Designing a nanobody against a NUDIX domain-containing protein

The target, a NUDIX domain-containing protein from Clostridia: MVQVAFYDRAEDSVYKFAVIGAKKDGRWLLCRHGKRNTWECPGGHREAGERIEDTAKRELFEETGAETYVLHPVCAYSCMRNGGEASFGMLYFAQIESLGILPDYEIAEVKCFDELPKEREFWTYPDIQPYLIEKLDSFIEKGLAKE

The starting binder, a nanobody of 126 residues: DVQLVESGGGLVQAGGSLRLSCAASGFVSNSSFWYWGRQAPGKGREWVSGIWEGSGRKAYASSVKGRFTISRDNAKNTLYLQMNNLKPEDTALYYCVKAIFVRDYRGNYFIQTNYWGQGTQVTVSS

Modelled complex:
Amino acid sequence: MVQVAFYDRAEDSVYKFAVIGAKKDGRWLLCRHGKRNTWECPGGHREAGERIEDTAKRELFEETGAETYVLHPVCAYSCMRNGGEASFGMLYFAQIESLGILPDYEIAEVKCFDELPKEREFWTYPDIQPYLIEKLDSFIEKGLAKE
Amino acid sequence: DVQLVESGGGLVQAGGSLRLSCAASGFVSNSSFWYWGRQAPGKGREWVSGIWEGSGRKAYASSVKGRFTISRDNAKNTLYLQMNNLKPEDTALYYCVKAIFVRDYRGNYFIQTNYWGQGTQVTVSS
């Protein structure tokens, strides 16, 4: 079992990964990796020399080809599996204006969705990312991302 | 407010070399990513190679890896692409793209805008 918790912010050095909930033309933009039949938000682990914001920008480009966009830092979150150590990520919301060339060959498809299924089989991370989407829906509803 | 000017293209025989330059001027602070793309006649755009400004990480499309080398000179605000062992398939308009990341003055969000050069033609004859 994975437990997800949300926080306003953490120190940059704490974040191991960034996840970006992306929308284009009012629709959620998700990616499907190579051999999988599941969908996930763009994102990934911090690499050496990056601030977490750099990770977010890099992963968004590599996994969607996004060219023009507005990026909102939303909140920190933690994941903990079966009483293990918590891992921390930074959640972003991106309003995508334009997409370009998809450079990451590991992404088989990028697709827009009007509504996101709740079924576990849809998600690569069914215990994590649906809760991130709920947080993003709340963020958007408050008007913080409509700019 | 950001201008990119490519140069160094031309006609070259297969197996030859060219060095492309992309000079940036204007407001170039807050850069995050700088890359080369290309477009062959009648084809879609293809990503070629890029540098992440913060980490210095370089990446290459599989079709050019081992033959092309990307680099930059920060003092001159110039991106380079050294192209060796050129093939007819490398014939294209080569353009550079610079991603500028600007923070909202209140700090609530960041805007990425890509700036594009006009391109420089590379023609590789057999």

The site spans a target helix carrying Glu53, Lys57, Arg58, Phe61 and Glu62, a strand running from Glu67 to Pro73, and nearby residues, including Glu47, Ile101 and Pro103 in loops. The binder meets it with its three CDR loops and part of its framework. Numbering is sequential along each chain and follows no antibody scheme.

All structures and outcomes here are predictions from a structural model, unverified by experiment. Each mutant is made from the running best and compared with it, beginning with the starting binder.

How does Phe33Glu/Trp52Phe/Tyr109Glu alter the interaction with the target?

Prediction: The interaction is greatly diminished, and the mutant has no reliable placement. In the starting binder, Phe33 of CDR1 and Trp52 of CDR2 lie against target Phe61, while Tyr109 of CDR3 covers target Val70 and His72. Putting charged glutamates on these largely nonpolar surfaces may be costly, but the replacements cannot be judged separately.

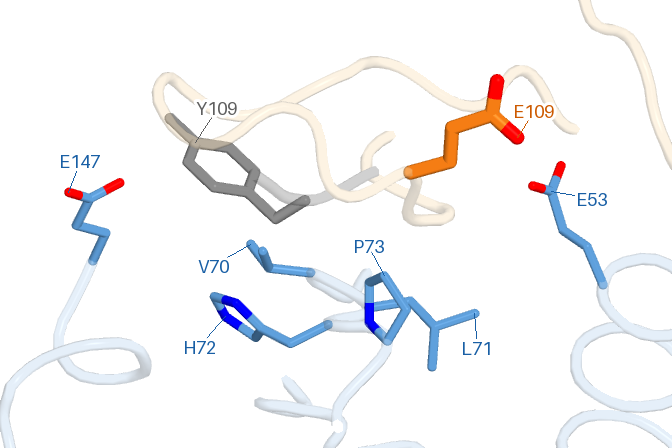
Tyr109Glu, laid onto the earlier design's pose near target Val70, Leu71 and His72, with the old side chain gray, the new one orange and target residues blue. In every panel, a dashed line is a polar contact in that particular model; the text follows the consensus of the predictions, so the two can differ.

Could Asn114Lys give the binder a tighter hold on the target?

Prediction: No, a much looser hold. Binder Asn114, in CDR3, rests against target Glu67. A lysine might seem a natural partner for that acid, yet the model finds no convincing complex. The contacts do not explain why.

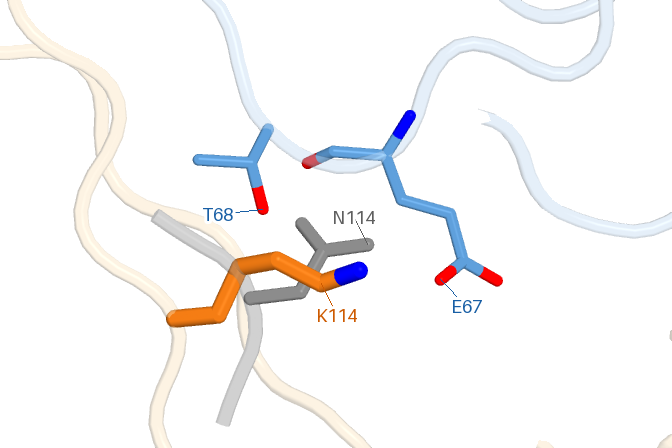
Asn114Lys beside target Glu67 and Thr68.

If Ile111Leu went into the binder, would the complex be more or less stable?

Prediction: Less stable. Binder Ile111, in CDR3, contacts target Val70, and leucine does too, so no lost contact accounts for the result. The two side chains branch differently, which may affect the local fit.

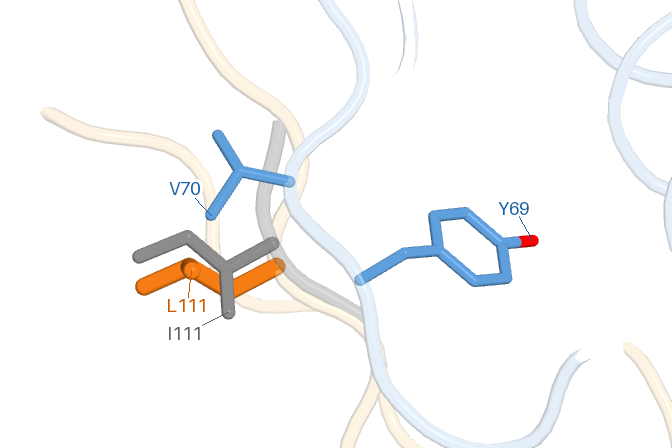
Ile111Leu beside target Tyr69 and Val70.

Is Tyr35Phe/Trp52Ser/Gln112Arg likely to strengthen binding?

Prediction: No, it probably weakens it greatly, leaving the binding mode uncertain. Binder Tyr35, in CDR1, touches target Phe61, and serine is far too small to cover the helix surface under binder Trp52. Binder Gln112, in CDR3, lies along target Tyr69 and hydrogen bonds to it and to the backbone of target Glu67. Any of the replacements could contribute.

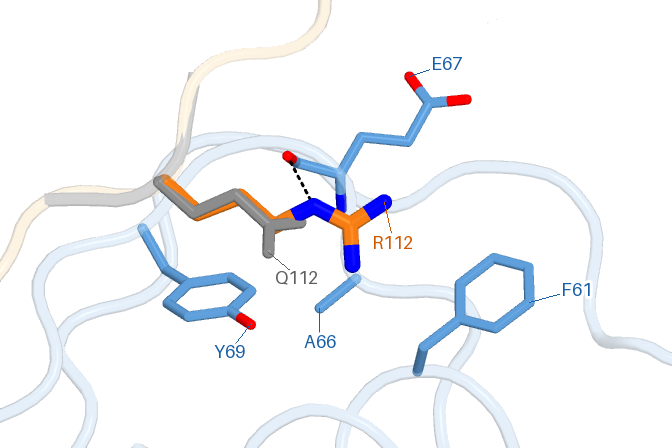
Gln112Arg near target Phe61, Glu67 and Tyr69.

Is Tyr35Ser/Asn108Ala/Tyr109Phe a favourable change for binding?

Prediction: No, highly unfavourable, with no dependable arrangement of the two proteins. Binder Asn108, in CDR3, only grazes target His72 and Pro73, and Phe109 retains a ring that could cover target Val70. Serine at binder position 35 removes a ring from beside target Phe61, making it a plausible but unproven cause.

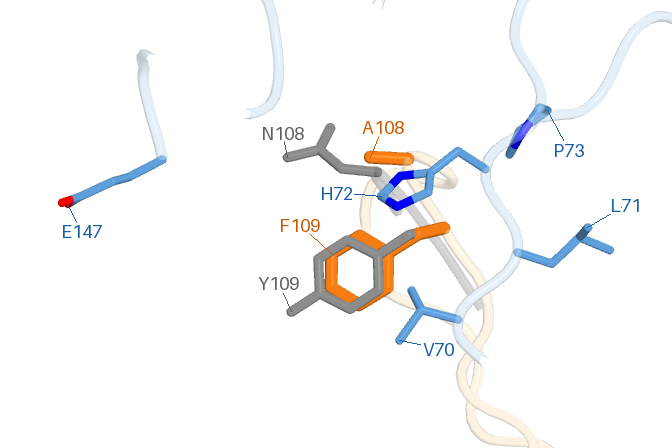
Tyr109Phe and Asn108Ala near target Val70, His72 and Pro73.

Is Trp52Gln a gain, a loss or neutral for binding?

Prediction: A large loss, and the model cannot place the mutant with confidence. Binder Trp52 spreads across target Lys57, Arg58 and Phe61. Glutamine can form hydrogen bonds but has no broad, flat face, so this lone replacement suggests that the helix favours a ring here.

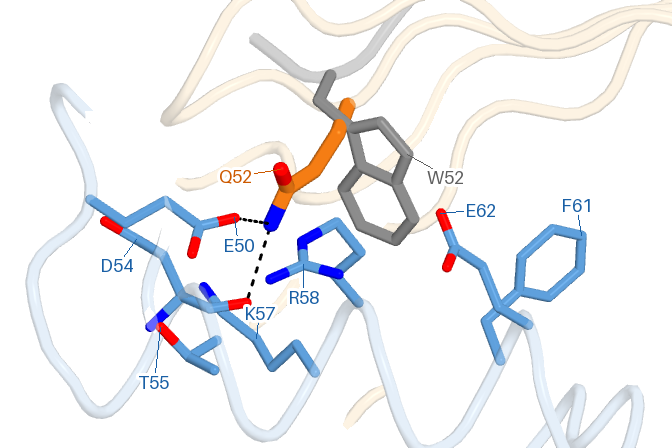
Trp52Gln near target Lys57, Arg58, Phe61 and Glu62.

What does Ser32Thr/Tyr35Ile/Phe101Leu do to the interaction?

Prediction: It is sharply diminished, with no trustworthy complex. Binder Ser32, in CDR1, just brushes target Lys57. Binder Tyr35 contacts target Phe61, and Phe101, in CDR3, contacts target Lys57 and Tyr69. Exchanging both rings for smaller aliphatic side chains may leave gaps, though no replacement is isolated.

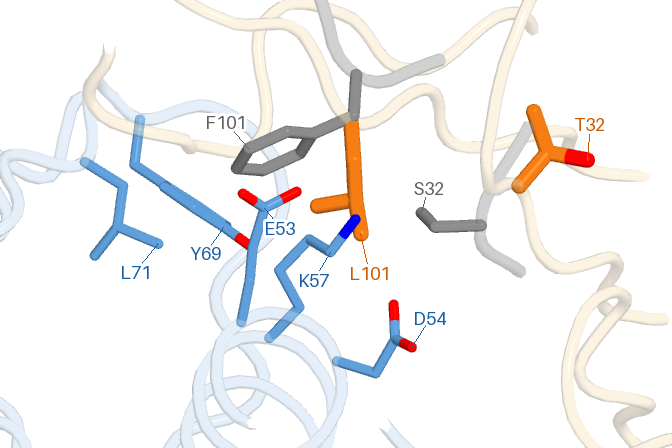
Phe101Leu and Ser32Thr, laid onto the earlier design's pose near target Lys57, Tyr69 and Leu71.

Could Tyr109Gly tighten the binder's hold?

Prediction: No, a looser hold. Where binder Tyr109 covers target Val70 and His72, glycine makes only glancing contact with target Leu71, His72 and Pro73. Binder Phe110 also loses touch with target Pro73. Lost packing and a more flexible loop probably outweigh any relief from binder Arg103 no longer lying near the like-charged target Arg51.

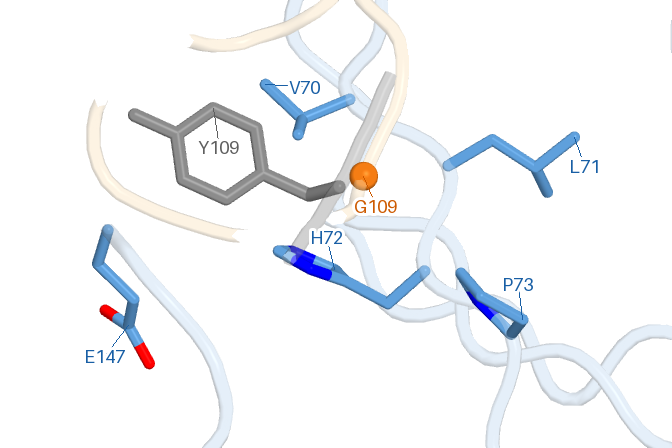
Tyr109Gly near target Val70, Leu71, His72 and Pro73.

With Trp52Lys in the binder, would the complex be more or less stable?

Prediction: Much less stable, with no clear binding position. The replacement removes the binder's ring from target Lys57, Arg58 and Phe61 and brings a positive charge toward those basic side chains. Both effects may hurt, although the result for uncharged glutamine suggests that losing the ring is enough.

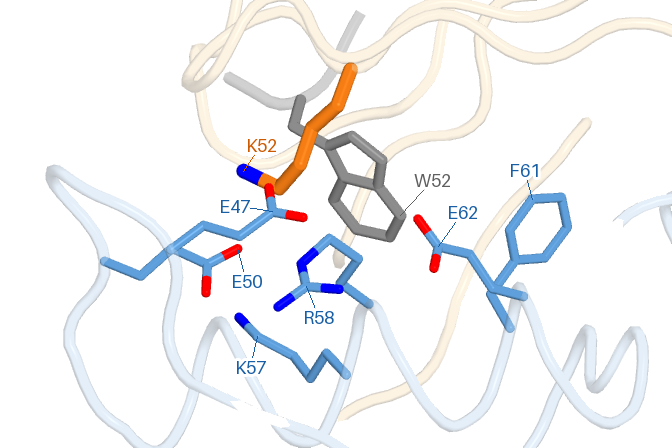
Trp52Lys near target Lys57, Arg58, Phe61 and Glu62.

Is binding likely to be stronger with Phe33Pro/Phe101Tyr/Arg103Gly?

Prediction: No, probably far weaker, and the model settles on no credible complex. Proline removes the binder ring at position 33 from target Phe61 and constrains the CDR1 backbone. Binder position 101 gains a hydroxyl near target Lys57 and Tyr69, while glycine cannot make the salt bridge that binder Arg103, in CDR3, forms with target Glu53. Their separate effects are unknown.

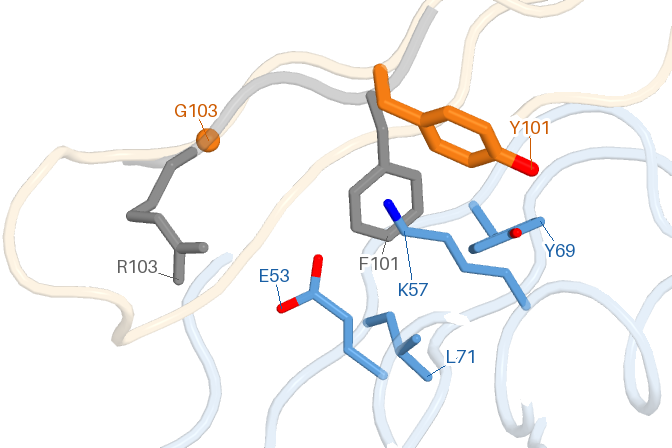
Phe101Tyr and Arg103Gly near target Glu53, Lys57 and Tyr69.

Would Trp52Tyr be a favourable change for binding?

Prediction: Yes, favourable. Binder Tyr52 keeps the contact with target Arg58, gives up Lys57 and Phe61, and now touches and hydrogen bonds to target Glu62. A ring tipped with a hydroxyl seems to suit this charged stretch of helix, offering both the flat face that glutamine and lysine lack and a partner for the acid. Elsewhere, binder Phe101 loses contact with target Lys57 and Tyr69, and binder Arg103 is no longer close to target Arg51. This mutant becomes the running best, carrying Tyr52 forward.

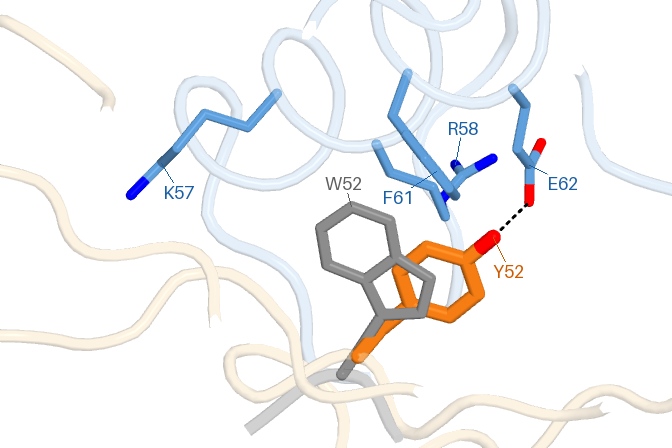
Trp52Tyr beside target Lys57, Arg58, Phe61 and Glu62.

Should Ser32Tyr be labelled a gain, a loss or neutral?

Prediction: A large loss. Binder Tyr32 sits firmly against target Lys57, which serine hardly reaches, and binder Phe101 picks up target Lys57, Tyr69 and Leu71. However, binder Tyr35 leaves target Phe61, binder Gln112 loses a hydrogen bond to target Tyr69, and binder Asn114 parts from target Glu67. The bulky ring appears to win local contacts by disturbing more valuable ones.

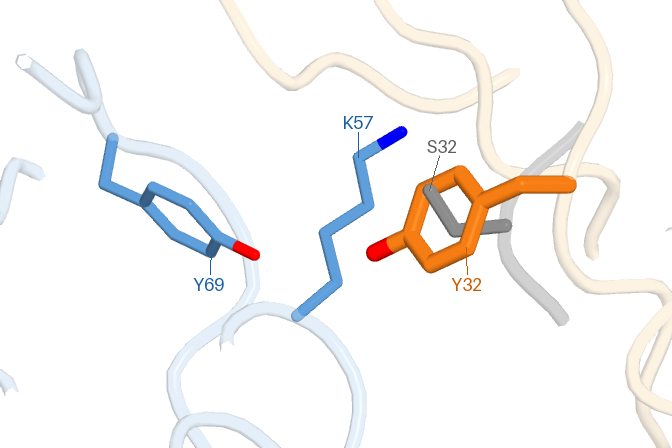
Ser32Tyr beside target Lys57 and Tyr69.

How is the interaction altered by Tyr35Arg/Tyr52Arg/Asn108Tyr?

Prediction: It is greatly diminished, and the binder's position is left in doubt. Arginines displace the binder rings that meet target Phe61, Arg58 and Glu62, and a bulky tyrosine arrives where binder Asn108 skims target His72 and Pro73. Lost rings and added positive charge near target Arg58 are plausible causes, but this mutant cannot separate them.

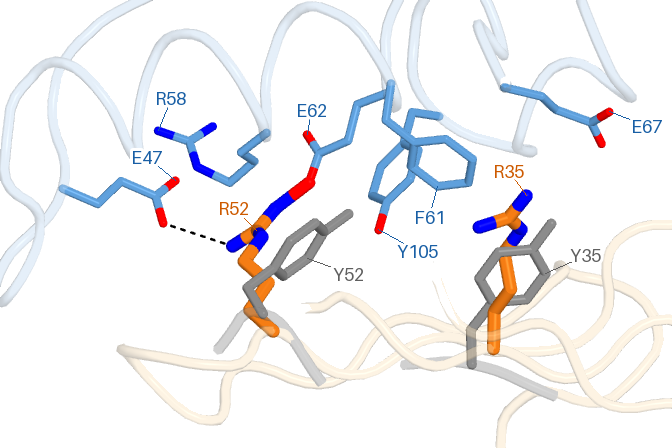
Tyr52Arg and Tyr35Arg near target Arg58, Phe61, Glu62 and Glu67.

Could Ile111Arg give the binder a tighter hold?

Prediction: Yes, a tighter hold. Binder Arg111 still lies against target Val70, as isoleucine does, and adds a salt bridge with target Glu97. Binder Phe110 also gains contact with target Tyr69. Arginine's long stem apparently preserves the packing while its charged tip reaches an acid, something neither isoleucine nor leucine can offer. The running best now carries Tyr52 and Arg111.

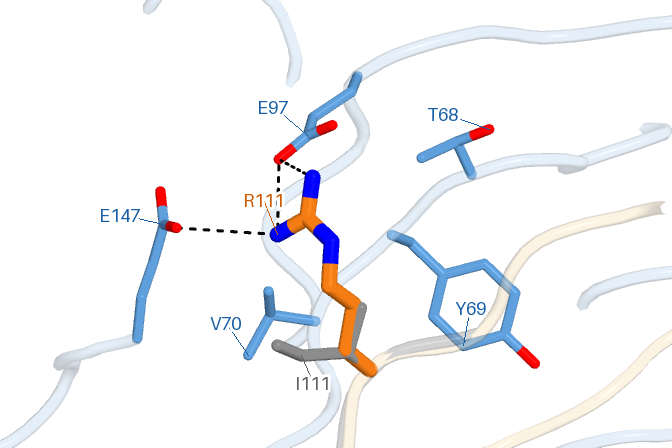
Ile111Arg near target Val70 and Glu97.

Would Phe33Leu/Tyr105Glu/Phe110Val make the complex more or less stable?

Prediction: More stable. Binder Leu33 maintains the contact with target Phe61. Binder position 105, in CDR3, has no persistent target contact before or after. Binder Val110 keeps the packing and backbone hydrogen bond with target Leu71 but gives up phenylalanine's contacts with target Glu53, Lys57 and Tyr69. These contacts do not explain the gain, and no single replacement can be credited. All three are carried forward.

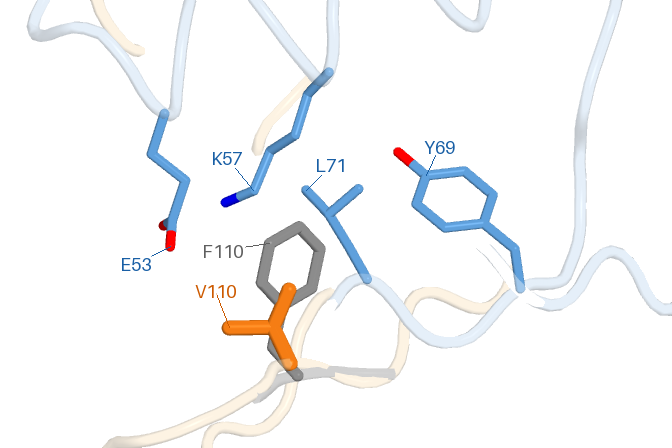
Phe110Val near target Glu53, Lys57, Tyr69 and Leu71.

The overall best design is Phe33Leu/Trp52Tyr/Tyr105Glu/Phe110Val/Ile111Arg. It has a confidently modelled interface and is predicted to bind far better than the starting binder.

Its sequence: DVQLVESGGGLVQAGGSLRLSCAASGFVSNSSLWYWGRQAPGKGREWVSGIYEGSGRKAYASSVKGRFTISRDNAKNTLYLQMNNLKPEDTALYYCVKAIFVRDERGNYVRQTNYWGQGTQVTVSS

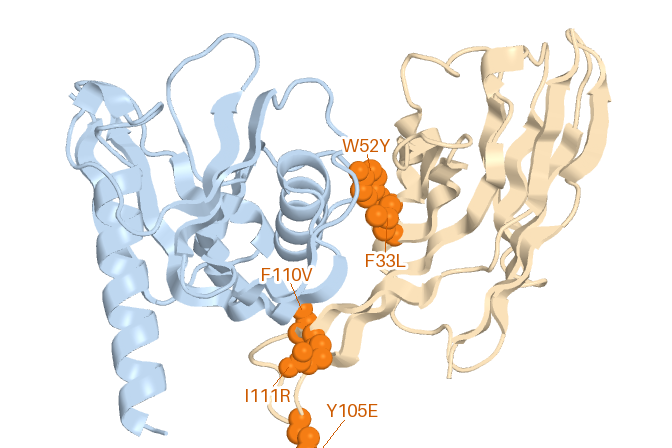
The whole final complex, with the target pale blue, the binder pale orange and the side chains that differ from the start as orange spheres.

On the target helix, the predictions favour a nonpolar cover for Phe61, supplied by binder Leu33, Tyr35 and framework Trp47, which also meets target Ile101 and Pro103. Every mutant replacing binder Tyr35 fares badly, though always alongside other replacements. Binder position 52 does best as tyrosine, with its ring against target Arg58 and a hydrogen bond to target Glu62.

Along the target strand, the predictions favour a CDR3 that pairs backbone to backbone, binder Val110 with target Leu71 and binder Gln112 with target Tyr69. Position 110 need not be aromatic, while tyrosine at 109 usefully covers target Val70 and His72. Position 111 prefers arginine, which spans target Val70 and Glu97. The other modelled salt bridges join binder Arg45 to target Glu67, binder Arg57 to target Glu47 and Glu62, and binder Arg103 to target Glu53.

The predictions argue against glutamine or lysine at binder position 52, tyrosine at 32, glycine at 109, leucine at 111 and lysine at 114. A nearby acid or an extra contact is not enough to justify a replacement. The favoured designs add polar partners for the target's acids while keeping Phe61 covered and the strand paired.